Scientist: The target is a DUF7667 family protein from Bacillales, possibly just one domain of it: MYVVHRVAELLVLSQHRPLTEHEQKEWRESEQFLINREWNLAKLKNFSEMAHMTDDTEWQHEICEKLERMEEAQ

The starting antibody Fv, numbered sequentially along each chain, is: VH: EVQLQQSGPELVKPGASVKISCKASGYNFTVNNINWVKQSHGKSLEWIGDIFPGEDVTSYNQKFKARATLTVDKSSSTAYMELRSLTSEDSAVYYCVKVEYYGLGPRITDVWGTGTTVTVSS VL: DIVMTQSPASLAVSLGQRATISCRASKSLDEEDVIFLHWYQQKPGQPPKLLIYLVSNLESGVPVRFSGSGSGTDFTLNIHPVEEEDVATYYCQHVSLYLVTFGSGTKLEIK

Here is the predicted structure of the unmutated complex.
């Protein structure tokens, strides 16, 4: 996942110098994307449990498709 | 400057549908969840659902799940909320909201859209 | 599902005094490592504006006379000293993986 690699690069740079304004914007955007992604992954996992408990096969397939899309975006 | 510009007022009949747009500017549209919130009569607030434009992931308040559909058009940085089978109880102001989560960097506050008034006349 | 109960529904406070607004969760939030409980201010004709996030953190640009606290089921927003510009309706919000819920609102007026 290139976003994770970019965050790692910015962390290393920040240990040696203050980040530029552009790098700070990159950091903020990358950080928000990762936080939102992890939050939405956790939501899908919880809804997967709910769909399984209610035997809602159509909902189960929708959730699986969304999870696969998120893994491919990595 | 982050802005969420919503479509104008809607006057609709019971049983019809409405589709509200929310055009985002000033930030990377794919990065943050967009939430939709209903405000009835200028008082109570209800969360309808959210969408993550980066990966097109939606979640809904079960109260609205059968009647609401959230979508995005990434090419125009626009989020949409469709609400079907309208009744007079759906008369409200509807907001889109860009939600910012706290991380290690400086927080940018949540940004609320301009609001869209929907009136369902019987 | 967690229900947020907000009280009082309305509150009249003299300038310079303390306003205390309560928000109660239907079950304890102590098991959450991060409690996504927020406070919003809404003035007439405007969308809500974030004041306090994660129980007690002041949003940028919000005066220090606003403060938030709480744990378990009980959360409060304090305004001290109350100023004329604080006339508004205040809402608490809880965010979970299943649902976003709002309190019913507290209308603050100056006496």

Where does it sit?

Colleague: On a mostly helical surface. VH covers the stretch around target F33, N36 and K43 and reaches M70, while VL lies against W39, F47 and M50. Every structure and binding effect here is computed, with no experimental measurement behind it.

Scientist: What happens with F to V at position 52 and G to K at 105 in VH, plus F to Y at VL 36?

Colleague: That design ranks lower than the start. VH F52 packs against target F33, N36, R37 and N40, VH G105 grazes E31, and VL F36 rests on W39. The mutant has no reliable pose, so losing the ring at 52 is only one possible cause.

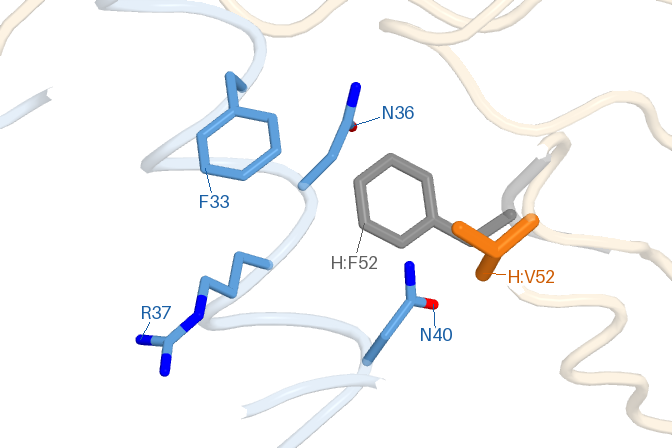
F to V at VH 52 beside target F33, N36, R37 and N40, with the old side chain gray, the new orange and the target blue. In every panel, a dashed line is a polar contact in that particular model; the text counts only contacts that most of the models share.

Scientist: And in VH, F to W at position 52, Y to S at 101 and Y to L at 102?

Colleague: Together they are predicted to strengthen binding, and this becomes the running best. VH W52 meets the same residues with a broader ring. VH S101 gives up tyrosine's packing and hydrogen bonds around target Q32 and W39, while 102 remains marginal. The larger ring may compensate, but this design cannot separate the effects.

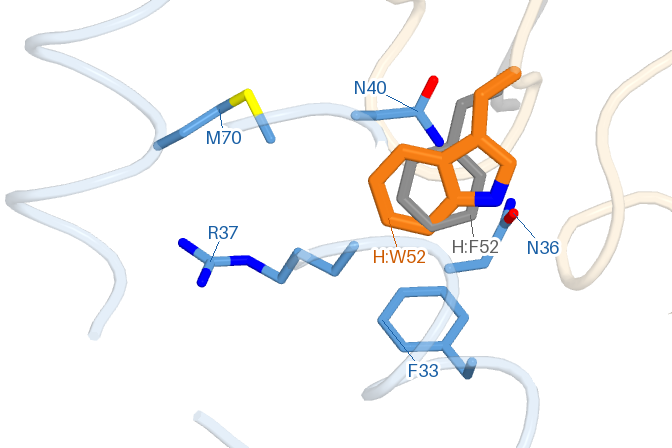
F to W at VH 52, with target F33, N36, R37, N40 and M70.

Scientist: From there, D to E at VH position 50?

Colleague: It is expected to hurt. Either acid forms a salt bridge with target K43, so the contacts don't explain the drop. Perhaps the shorter aspartate fits the gap better.

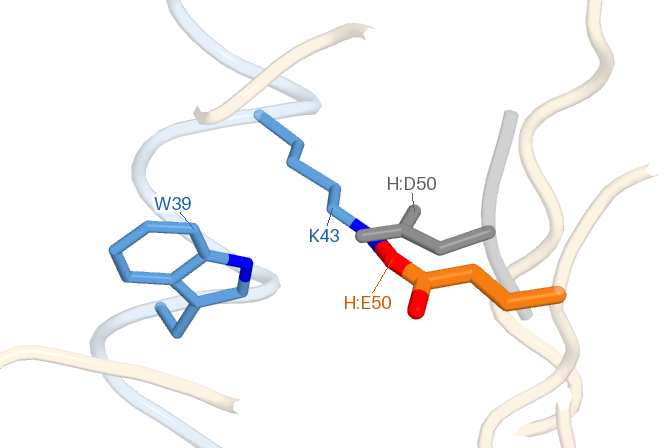
D to E at VH 50 near target W39 and K43.

Scientist: What about W to F at position 52, T to I at 58 and S to F at 101, all in VH?

Colleague: We expect a weaker binder. VH F52 keeps the same partners with less surface, and neither residue at 58 makes lasting contact. VH F101 adds packing on target I35 and a backbone hydrogen bond to Q32, evidently too little to carry the combination.

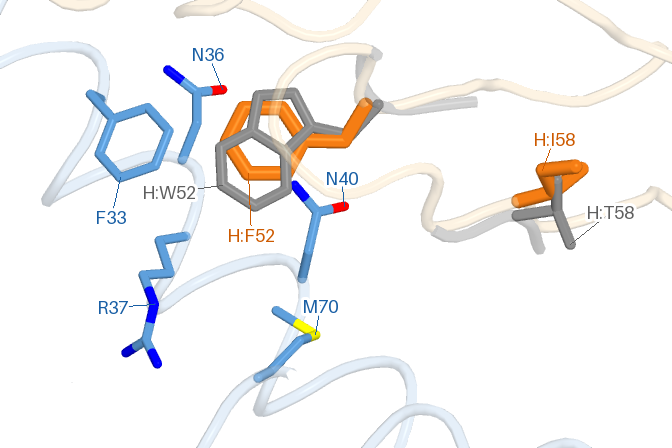
W to F at VH 52 and T to I at VH 58, with target F33, N36, R37, N40 and M70.

Scientist: N to L at VH position 33?

Colleague: That is predicted to weaken binding. The asparagine hydrogen-bonds to target N36 and N40, whereas leucine only brushes them. It is similar in size but has no amide, which probably leaves those polar partners unsatisfied.

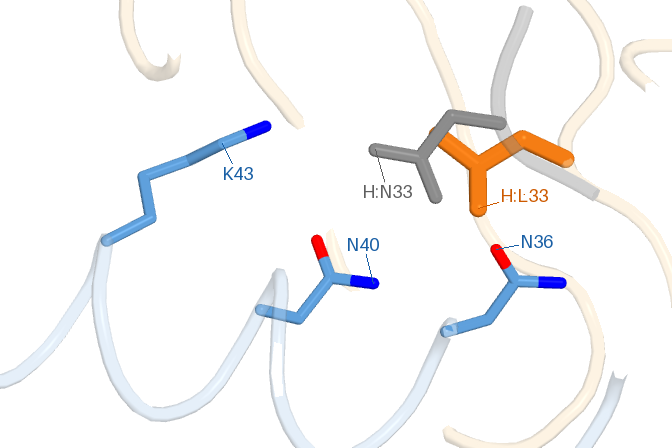
N to L at VH 33 beside target N36, N40 and K43.

Scientist: Take V to D at position 57 and G to S at 103 in VH, with Y to F at VL 98.

Colleague: The design ranks lower. VH V57 packs against target N40, L44, K66 and M70. Aspartate gains a salt bridge to K66 and keeps M70 but loses the rest, possibly a poor trade on a partly hydrophobic patch. VH 103 stays peripheral, and VL F98 retains tyrosine's contacts with target N46, F47 and M50.

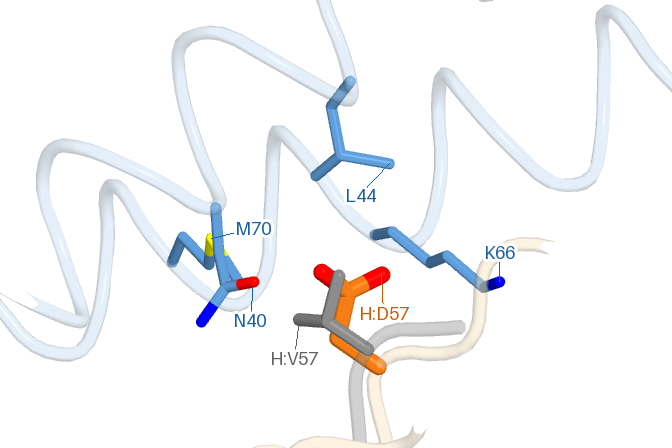
V to D at VH 57 among target N40, L44, K66 and M70.

Scientist: How about V to I at position 31, D to N at 50 and S to T at 101 in VH?

Colleague: The set is expected to hurt. VH I31 adds target F33 to its packing on E29 and Q32, and VH T101 gains contacts with Q32, I35 and N36. However, neutral VH N50 reduces the K43 salt bridge to a hydrogen bond, which may outweigh those gains.

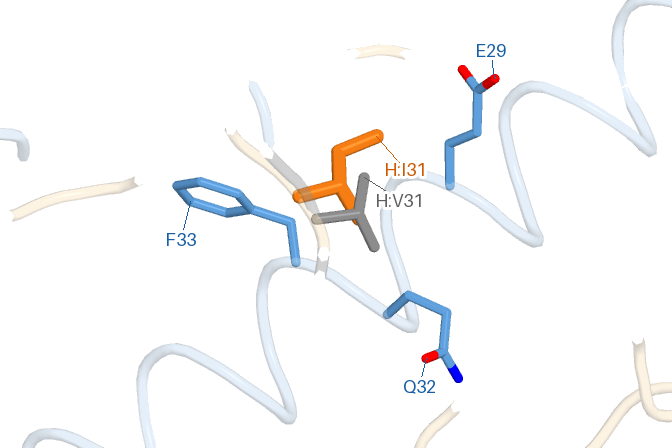
V to I at VH 31 against target E29, Q32 and F33.

Scientist: In VH, N to Y at position 33, G to L at 54 and G to V at 105?

Colleague: This ranks far lower, with no dependable pose. It removes the VH amide that bonds to target N36 and N40, and adds bulk where the glycines skim F33 and I35. Crowding or loop strain could contribute.

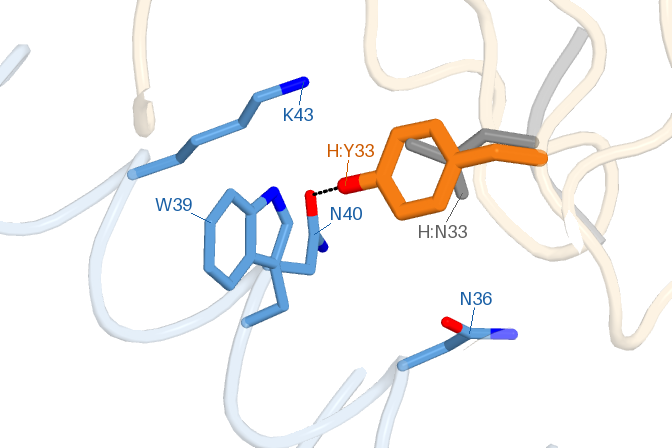
N to Y at VH 33, with target N36, W39, N40 and K43.

Scientist: D to G at position 50 and V to T at 57 in VH, with L to R at VL 97?

Colleague: We expect a much weaker binder, and its placement is uncertain. VH G50 cannot pair with target K43, and VH T57 brings a hydroxyl to the L44 and M70 patch. VL R97 replaces a leucine lying against W39, A42, K43 and N46. None can be blamed individually.

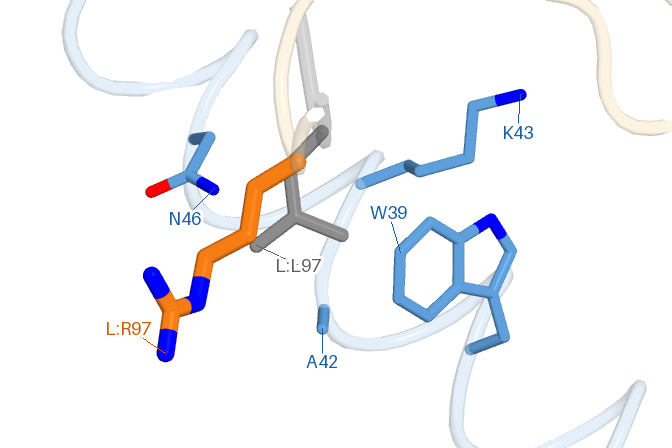
L to R at VL 97, laid onto the earlier design's pose, with target W39, A42, K43 and N46.

Scientist: What about D to G at position 50, S to Y at 101 and P to I at 106 in VH?

Colleague: They are predicted to weaken binding sharply, again without a trustworthy pose. The acid facing target K43 goes, as does a proline that packs on W39, while VH 101 grows beside Q32 and I35. Glycine at 50 is common to this design and the previous one, which makes it a suspect.

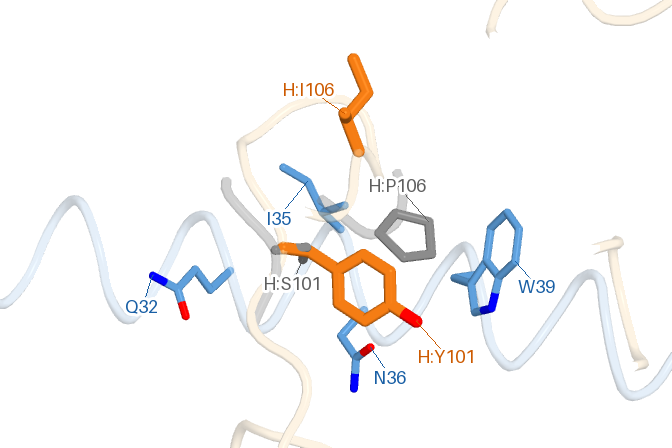
S to Y at VH 101 and P to I at VH 106, laid onto the earlier design's pose, with target Q32, I35, N36 and W39.

Scientist: N to S at position 32 and V to T at 99 in VH, with L to R at VL 97?

Colleague: This ranks higher, so the running best takes on all three mutations. VH S32 loses a hydrogen bond to target Q32, and VH 99 has no stable contact either way. VL R97 keeps leucine's partners, perhaps by laying its long side chain along target W39. The contacts don't explain the gain, but arginine is tolerated here, with VH D50 in place.

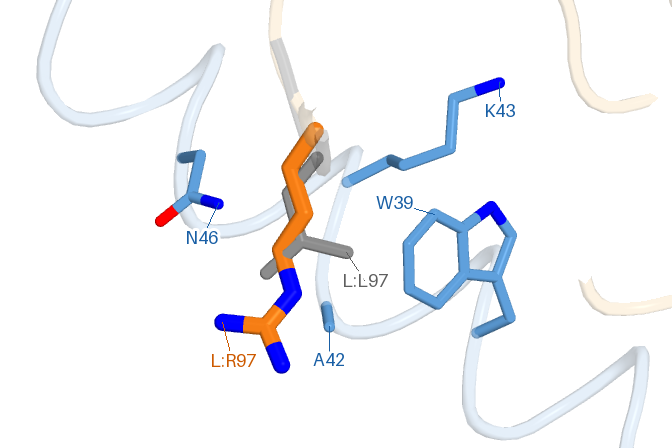
L to R at VL 97 against target W39, A42, K43 and N46.

Scientist: On that background, W to F at VH position 52 alone?

Colleague: It is expected to hurt badly. The smaller ring still touches target F33, N36, R37 and N40, but VH N33 loses its hydrogen bond to N36 and VH V57 its packing on N40, despite gains at VH V31. This isolates the preference for tryptophan, which may fill the space better and steady its neighbors.

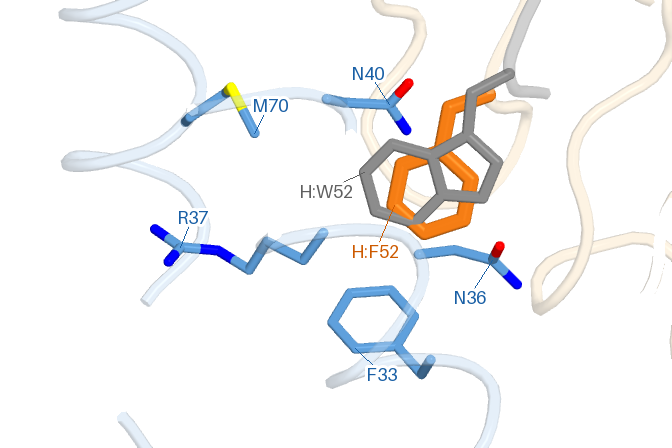
W to F at VH 52 beside target F33, N36, R37, N40 and M70.

Scientist: V to D at VH position 31?

Colleague: That is predicted to weaken binding greatly, and no pose is convincing. Valine packs on target E29 and Q32, so aspartate plausibly sacrifices nonpolar contact and repels E29.

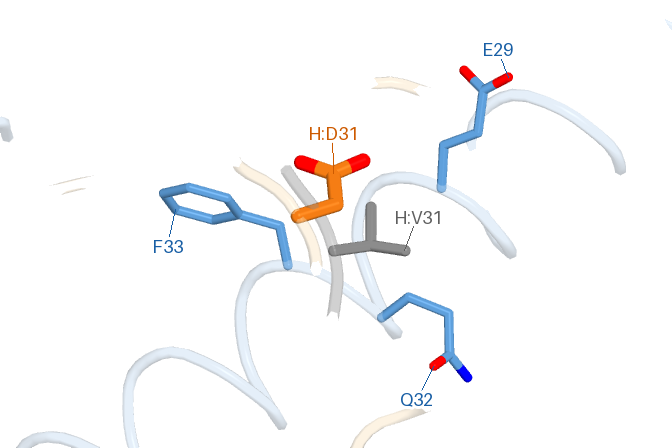
V to D at VH 31 near target E29, Q32 and F33.

Scientist: And V to R at position 31, S to N at 59 and L to F at 102 in VH?

Colleague: The design ranks far lower and cannot be placed reliably. Arginine could in principle pair with target E29, but may be too long for valine's spot. VH S59, which hydrogen-bonds to K43 and packs on F47, is also lost, while VH L102 has no regular partner. The cause stays open.

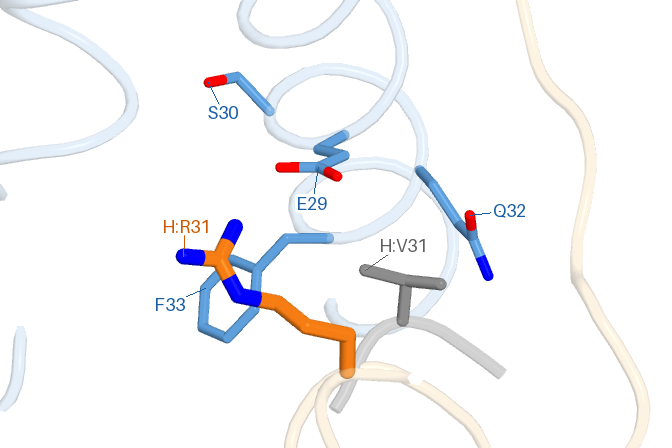
V to R at VH 31, with target E29, S30, Q32 and F33.

Scientist: E to T at VH position 55?

Colleague: We expect a weaker binder. Glutamate packs on target R37 and M70 and forms a salt bridge with R37. Threonine keeps M70 and touches A73, and the backbone hydrogen bond moves from K66 to R69. Losing the charge pair is the likely cost.

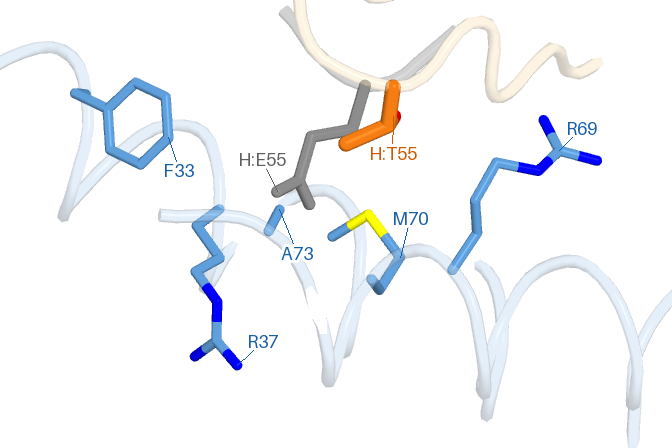
E to T at VH 55, with target F33, R37, R69, M70 and A73.

Scientist: Y to I at VL position 98?

Colleague: It is expected to help and joins the running best. Tyrosine here packs on target N46 and M50. Isoleucine keeps those and regains F47, while VH V31 picks up F33. A compact, branched side chain may sit better on this largely hydrophobic patch.

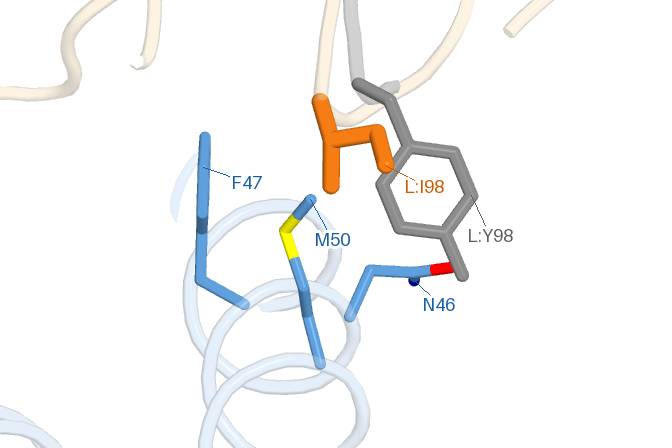
Y to I at VL 98 against target N46, F47 and M50.

Scientist: Which design comes out best overall?

Colleague: That one, with S32, W52, T99, S101 and L102 in VH and R97 and I98 in VL. It ranks far above the start, although its predicted interface is only moderately certain. Its sequence is: VH: EVQLQQSGPELVKPGASVKISCKASGYNFTVSNINWVKQSHGKSLEWIGDIWPGEDVTSYNQKFKARATLTVDKSSSTAYMELRSLTSEDSAVYYCVKTESLGLGPRITDVWGTGTTVTVSS VL: DIVMTQSPASLAVSLGQRATISCRASKSLDEEDVIFLHWYQQKPGQPPKLLIYLVSNLESGVPVRFSGSGSGTDFTLNIHPVEEEDVATYYCQHVSRILVTFGSGTKLEIK

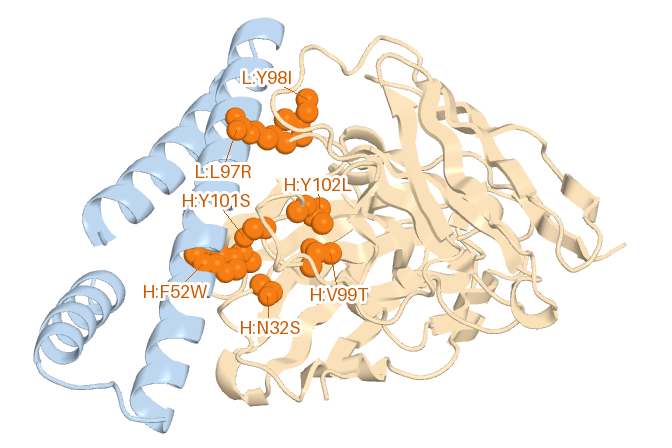
The final complex, with the target pale blue, the binder pale orange and side chains that differ from the start as orange spheres.

Scientist: So what does this target want from a binder?

Colleague: The predictions favor tryptophan at VH 52 over target F33, N36, R37 and N40, and asparagine at VH 33 to bond with N36 and N40. They favor acids facing the target's positive charges: aspartate at VH 50 for K43 and glutamate at VH 55 for R37. Compact nonpolar side chains suit VH 31 by E29 and F33, VL 98 by F47 and M50, and probably VH 57 by L44 and M70.

They disfavor a smaller ring at VH 52, an acid at VH 31, leucine at VH 33, a longer acid at VH 50 and, probably, losing the charge at VH 50 or 55. The other retained mutations arrive in groups, so their individual worth is unknown.